# Designing a nanobody against an anti-sigma factor antagonist

The target is an anti-sigma factor antagonist from Actinomycetota, or possibly one domain of it.

Target sequence: MTGPTNDDSVTVDLDGDVIVVHGDIDMAGGPVLEAAMLQQEEQDPDGDRPLVIDLGDVSFIDSSGLRSLLGAGRRARARGSEVVLRRVGSEVARLLDITGTTSQFVIESHRG

Starting nanobody, numbered sequentially along the chain: EVQLVESGGGLVQAGGSLRLSCVASGINIADDIMAWYRQPPGNERDWVATIIDDETYEADSVKGRFTVSRDNAKNTLYLQMNSLEPEDTATYYCWDVDNDIWGQGTLVTVSS

Backbone model:
Amino acid sequence: MTGPTNDDSVTVDLDGDVIVVHGDIDMAGGPVLEAAMLQQEEQDPDGDRPLVIDLGDVSFIDSSGLRSLLGAGRRARARGSEVVLRRVGSEVARLLDITGTTSQFVIESHRG
Amino acid sequence: EVQLVESGGGLVQAGGSLRLSCVASGINIADDIMAWYRQPPGNERDWVATIIDDETYEADSVKGRFTVSRDNAKNTLYLQMNSLEPEDTATYYCWDVDNDIWGQGTLVTVSS
Repeated sequence: MTGPTNDDSVTVDLDGDVIVVHGDIDMAGGPVLEAAMLQQEEQDPDGDRPLVIDLGDVSFIDSSGLRSLLGAGRRARARGSEVVLRRVGSEVARLLDITGTTSQFVIESHRG
Repeated sequence: EVQLVESGGGLVQAGGSLRLSCVASGINIADDIMAWYRQPPGNERDWVATIIDDETYEADSVKGRFTVSRDNAKNTLYLQMNSLEPEDTATYYCWDVDNDIWGQGTLVTVSS
């Protein structure tokens, strides 16, 4: 009767232009996020605004997930833009720190 | 058996250069996120550089002096270290981030 053990599938919603990620960004979830990022990037090909990703419901990321995010960072810089990560949890922050890749993103502090 | 084996360390005078090698066996590192860390005597391991695809990231303390690269045909990661300073004295480790495997390290000693 407890909650399902296999409901950690990644889903992606839009809140305006913000990509809101639910679940784990790993080998299974990374492609879902990648598709969402590419769709948003196509809507702003000149890089007029940052790509904003809300990670508040993400508790885990592995190196394949990191690759997806870094790919978006590369594409954003090629357009003269940036990737903003919102509501970054401790596990995502740790992976960015230990790989030395935090500076590839704008980490949004808490906003009032 | 999966191994990363560093070599190329040694004693060098300040201002000198060394090239470190990290040879992988049992895995193919061509598509992996690879990093160099170093551990100064009596201190914790510090991030030095990361290579992801063809992109490189370097710690501020080594930027402009150290260059990370890889040779996929030789399954080898390199760290070219120029303009060495006594503060660069450390054991240098390579790390395969995707597989979470560390080498045993190679000692670099920079004398004044």

All structures here are computed, so every effect on binding is a prediction rather than a measurement.

## Step 1: T50P

Problem: Thr50, in the binder's CDR2, hydrogen-bonds to the backbone of target Thr99. What does T50P do?

Solution: Predicted affinity is far lower, and the model finds no reliable binding arrangement. Proline has no hydroxyl and constrains the backbone, so it probably removes the bond and may distort the strand. The starting design remains the current lead.

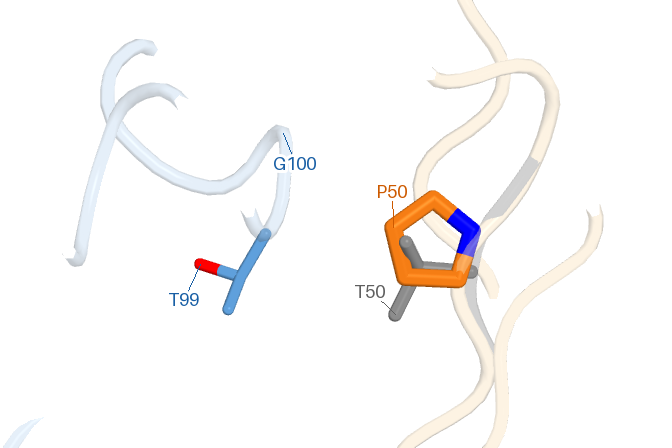
T50P near target Thr99 and Gly100, with the old side chain gray, the new one orange and target residues blue. Dashes in these pictures mark polar contacts in a single prediction; the text counts only contacts that most of the models share.

## Step 2: I33E

Problem: Ile33, in the binder's CDR1, rests against target Arg67. How does I33E fare?

Solution: It underperforms badly in silico, with no dependable pose, and is dropped. Glutamate could in principle pair with arginine, but this position probably needs nonpolar packing more than a charge.

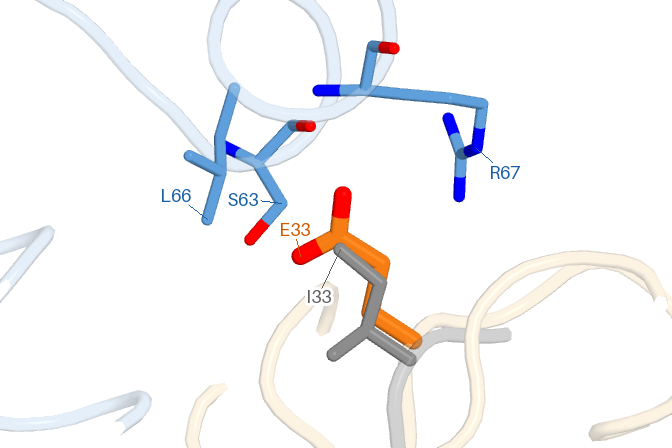
I33E beside target Ser63, Leu66 and Arg67.

## Step 3: V97T

Problem: Val97, in the binder's CDR3, leans on target Thr99. What follows from V97T, which trades a methyl for a hydroxyl?

Solution: Predicted affinity is about the same, so the current lead stays. Thr97 makes no lasting contact and binder Asp98 loses its salt bridge to target Arg67, while binder Thr50 gains packing on Thr99. Valine's contact seems to contribute little.

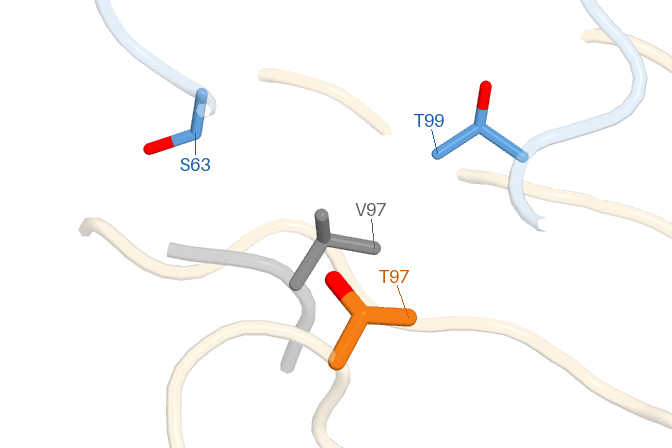
V97T with target Ser63 and Thr99.

## Step 4: Y57K

Problem: The binder's CDR2 residue Tyr57 lies against target Thr101 and Gln104. What happens with Y57K?

Solution: Predicted affinity is much lower, and the substitution is discarded. Lys57 touches Gly100 and Gln104 but not Thr101, and binder Glu55 stops packing on target Arg74. A positive charge may be unwelcome near the target's arginines.

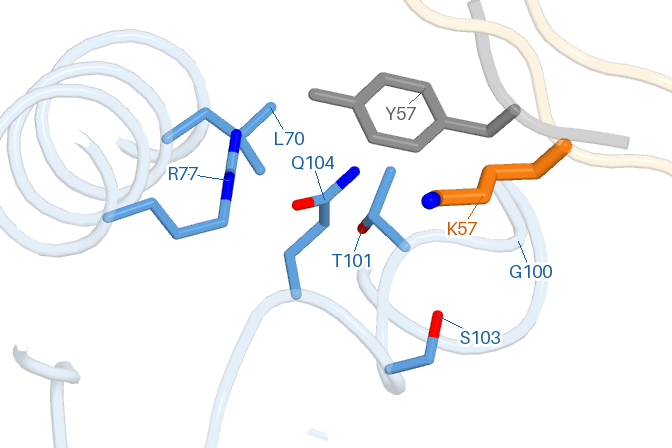
Y57K among target Leu70, Arg77, Gly100, Thr101, Ser103 and Gln104.

## Step 5: T50D/Y57H

Problem: Binder Thr50 bonds to the backbone of target Thr99, and binder Tyr57 contacts target Thr101 and Gln104. How does T50D/Y57H compare with the current lead?

Solution: The pair underperforms by a wide margin in silico and is not kept. No trustworthy pose emerges. Aspartate may be unable to replace threonine's hydrogen bond, but this step cannot divide the blame between the substitutions.

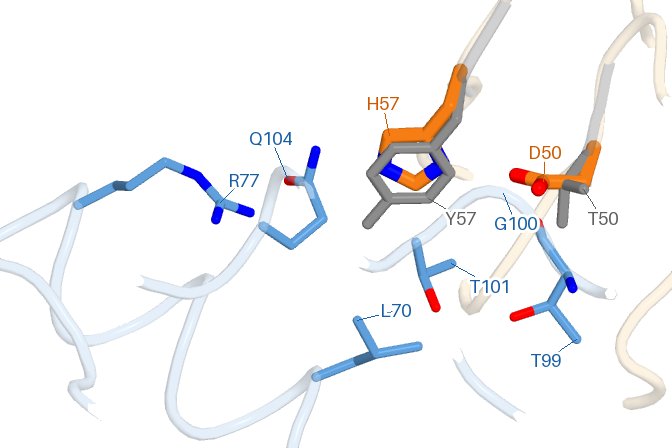
T50D/Y57H laid onto the earlier design's pose, near target Thr99, Gly100, Thr101 and Gln104.

## Step 6: D98N

Problem: Asp98, in the binder's CDR3, forms a salt bridge with target Arg67. What is the effect of neutralizing it with D98N?

Solution: The variant performs about equally in silico, and Asp98 stays. Asn98 hydrogen-bonds to target Ser63, while binder Thr50, Asp53 and Tyr57 gain packing on target Thr99, Arg67 and Leu70, respectively. Either these contacts compensate or the salt bridge is worth little.

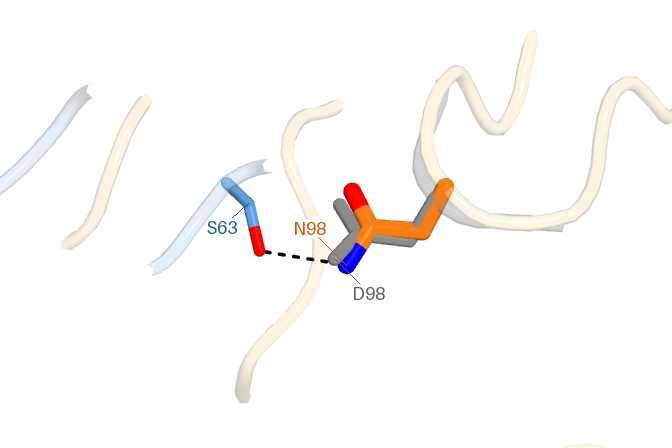
D98N near target Ser63, with the old binder laid onto the new pose.

## Step 7: T50I

Problem: Binder Thr50 hydrogen-bonds to the backbone of target Thr99. What does T50I, which keeps the branched shape, do?

Solution: Predicted affinity is far lower, with no convincing pose, so Thr50 stays. Isoleucine is larger and lacks a hydroxyl, which suggests that threonine's size, its hydrogen bond or both matter.

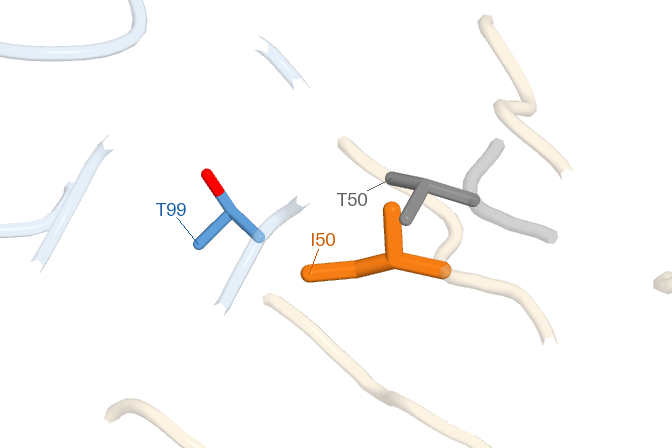
T50I next to target Thr99.

## Step 8: Y57N

Problem: Binder Tyr57 sits against target Thr101 and Gln104. How does the smaller, uncharged side chain of Y57N fare?

Solution: It underperforms in silico, though less severely than lysine, and is set aside. Asn57 only grazes target Gly100, Ser103 and Gln104. A polar amide may give up nonpolar surface here without earning a hydrogen bond in return.

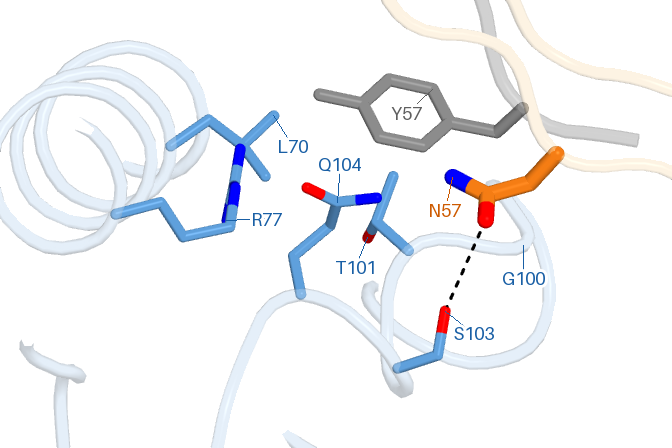
Y57N with target Leu70, Arg77, Gly100, Thr101, Ser103 and Gln104.

## Step 9: V97L

Problem: Binder Val97 touches target Thr99. What comes of lengthening it with V97L?

Solution: Predicted affinity is higher, and this variant becomes the current lead. Leu97 packs against target Leu95, although the salt bridge from binder Asp98 to target Arg67 is absent in this model. Leucine probably reaches a hydrophobic surface that valine and threonine are too short to use.

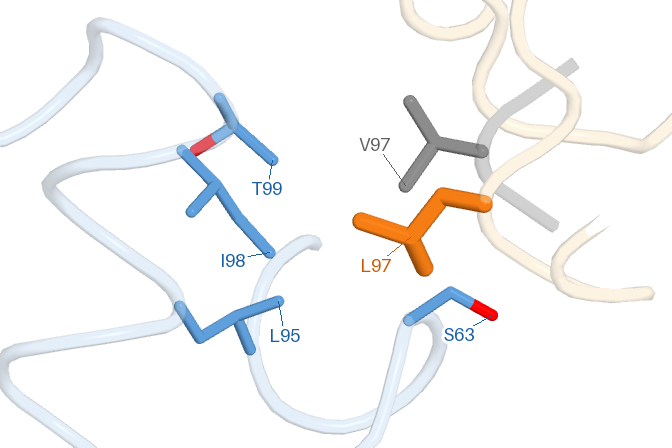
V97L near target Ser63, Leu95, Ile98 and Thr99.

## Step 10: I33Q

Problem: In the current lead, binder Ile33 rests on target Ser63. What does I33Q change?

Solution: The variant underperforms heavily in silico and is dropped. Gln33 packs on Ser63 and hydrogen-bonds to both its backbone and its side chain, so the contacts alone do not explain the loss. Together with the glutamate result, it suggests that burying a polar group here is costly.

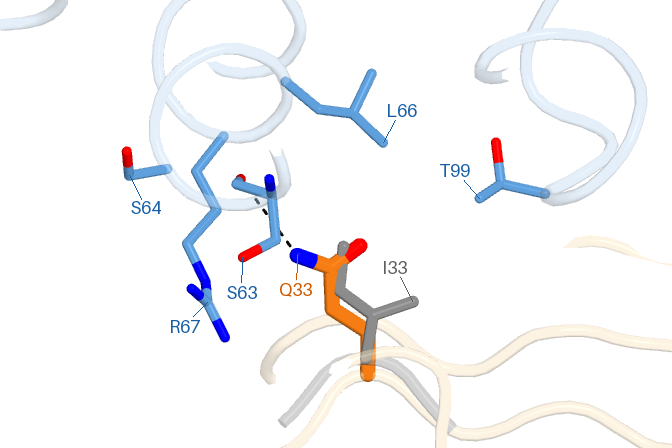
I33Q beside target Ser63, Ser64, Leu66, Arg67 and Thr99.

## Step 11: I52W

Problem: The binder's CDR2 residue Ile52 now lies against target Arg67. What happens when I52W puts a large aromatic ring there?

Solution: It outperforms the current lead in silico and replaces it. Trp52 spreads over target Leu70, Gly71 and Arg74. Binder Ile33 gains packing on target Leu66 and Arg67, and binder Asp53 switches its salt bridge from Arg67 to Arg74. The broad ring likely covers this helix better, helped by glycine's lack of a side chain.

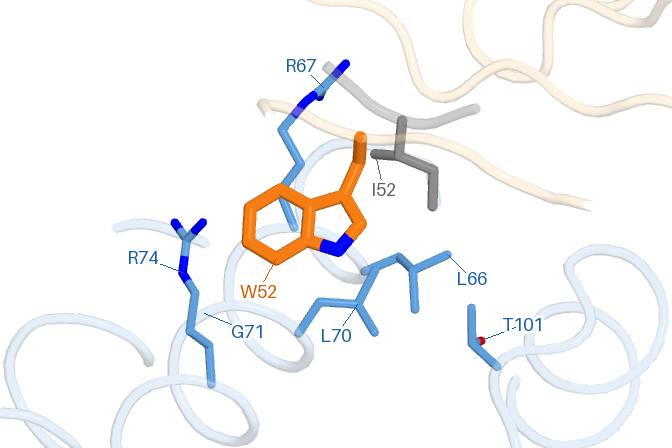
I52W with target Leu66, Arg67, Leu70, Gly71, Arg74 and Thr101.

## Step 12: D98K

Problem: In the current lead's model, binder Asp98 again pairs with target Arg67 and also hydrogen-bonds to target Ser63. What does reversing its charge with D98K do?

Solution: Predicted affinity is essentially unchanged, and Asp98 is retained. Lys98 merely brushes Ser63, and binder Ile33 loses its contact with that serine. With asparagine and lysine both tolerated, the salt bridge appears dispensable.

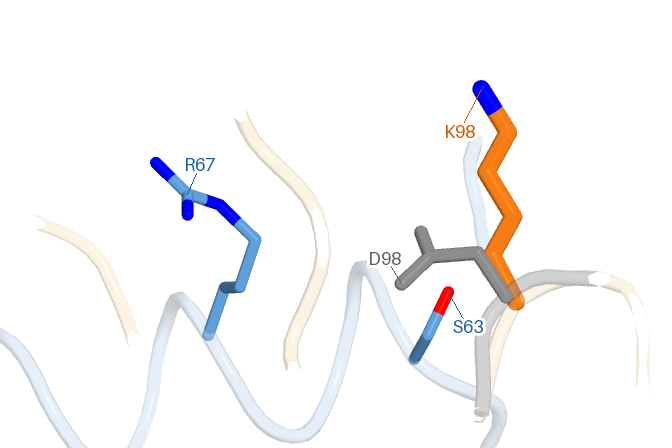
D98K near target Ser63 and Arg67.

## Step 13: D54T/Y57V

Problem: In the binder's CDR2, Asp54 forms a salt bridge with target Arg74, and Tyr57 contacts target Thr101 and Gln104. How does D54T/Y57V fare?

Solution: Predicted affinity is higher, and both substitutions enter the current lead. Thr54 hardly touches Arg74, and Val57 only skims target Thr99 to Thr101, Ser103 and Gln104. Binder Trp52 leaves Gly71 and Arg74 for Thr101 and Gln104, while binder Ile33 loses Arg67. A small nonpolar residue may make room for tryptophan to take over tyrosine's surface, but neither substitution is tested alone, so neither can claim the gain.

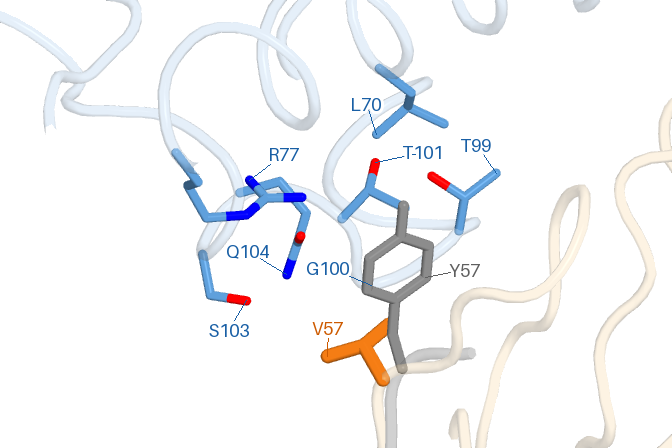
Y57V among target Leu70, Arg77, Thr99, Gly100, Thr101, Ser103 and Gln104.

## Step 14: T50D

Problem: Binder Thr50 still bonds to the backbone of target Thr99. What does T50D do by itself in the current lead?

Solution: Predicted affinity is far lower, the model cannot settle on a pose, and Thr50 stays. Aspartate is similar in size but charged, and normally cannot donate a side-chain hydrogen bond. It could therefore account for the loss in step 5, leaving histidine's effect at position 57 unknown.

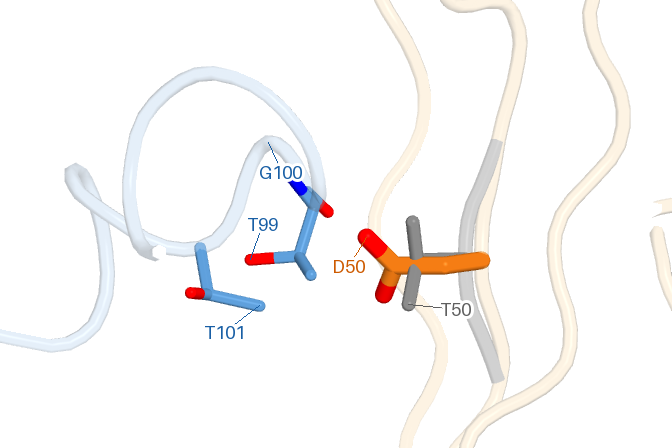
T50D laid onto the earlier design's pose, near target Thr99, Gly100 and Thr101.

## Step 15: I33V/W95Y

Problem: Binder Ile33 packs against target Ser63 and Leu66, and Trp95 in CDR3 covers target Ile98 and Thr99. What results from shrinking both with I33V/W95Y?

Solution: In silico the pair underperforms severely, and it is discarded. Val33 touches Arg67 instead, and Tyr95 holds no stable contact. Lost hydrophobic packing is the likely cause, though the share of each substitution is unknown.

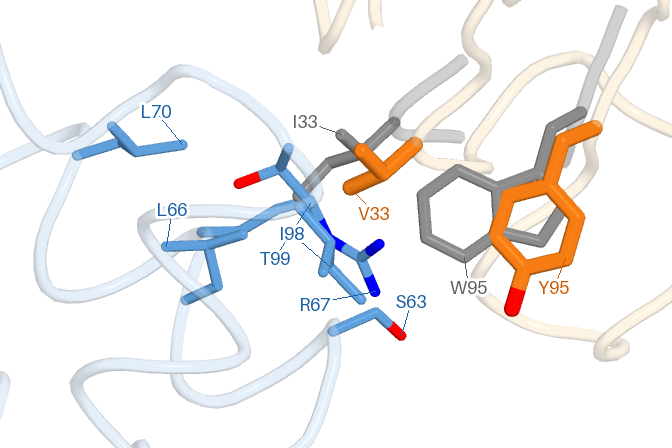
I33V/W95Y with target Ser63, Leu66, Arg67, Leu70, Ile98 and Thr99.

## Step 16: T50H/L97V

Problem: Binder Thr50 bonds to the backbone of target Thr99, while binder Leu97 contacts target Ser63 and Leu95. What does T50H/L97V do?

Solution: Predicted affinity is much lower, with no credible pose, so the current lead stands. Returning to valine presumably gives up the gain of step 9. Earlier Val97 designs do dock, however, so the bulky histidine is the stronger suspect, although it is not tested alone.

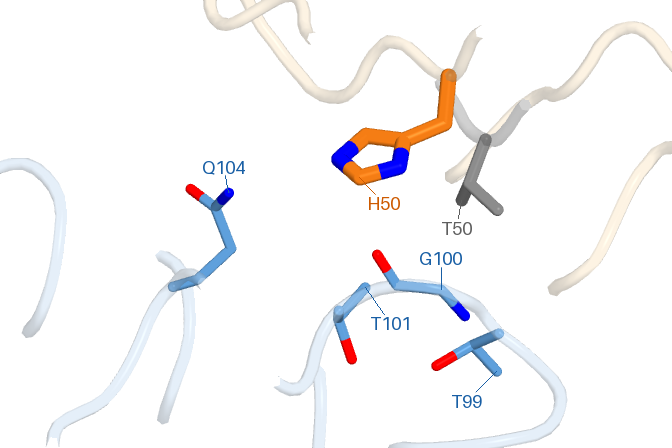
T50H near target Thr99, Gly100, Thr101 and Gln104.

## What the target wants from a binder

The best design comes from step 13 and carries I52W/D54T/Y57V/V97L. Its predicted affinity is far higher than the starting nanobody's, and its interface is modeled with confidence.

Final sequence: EVQLVESGGGLVQAGGSLRLSCVASGINIADDIMAWYRQPPGNERDWVATIWDTETVEADSVKGRFTVSRDNAKNTLYLQMNSLEPEDTATYYCWDLDNDIWGQGTLVTVSS

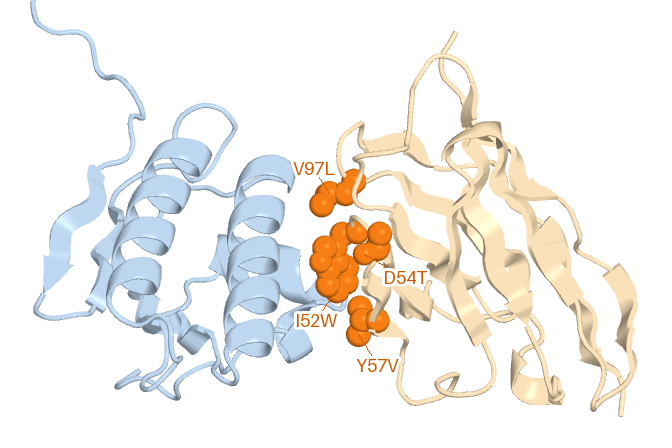
The whole final complex, with the target pale blue, the binder pale orange and side chains that differ from the start as orange spheres.

The predictions favor hydrogen bonds to the target's backbone around Ile98 and Thr99. Binder Tyr37 bonds to Ile98, and Trp47 and Thr50 bond to Thr99. Tyr37 and Trp47 are never varied, but position 50 appears to need threonine's small, neutral, hydroxyl-bearing side chain: every variant with proline, isoleucine, aspartate or histidine there loses a reliable pose.

They also favor substantial nonpolar side chains on the neighboring helices. Binder Ile33 meets target Ser63 and Leu66, Leu97 reaches Ser63 and Leu95, and Trp52 covers Leu70, Thr101 and Gln104. Trp95 covers Ile98 and Thr99, though its importance is tested only in a pair. Valine suits position 57 in the company of Trp52 and Thr54.

Binder Asp53 and Glu55 pair with target Arg74, Glu55 also with Arg77, and Asp31 makes a backbone hydrogen bond with Arg67, but none of these is varied. The salt bridges that are tested, from Asp54 and Asp98, appear expendable.

The predictions argue against replacing Thr50, putting glutamate or glutamine at position 33, using lysine or asparagine at position 57, and shrinking Ile33 and Trp95 together.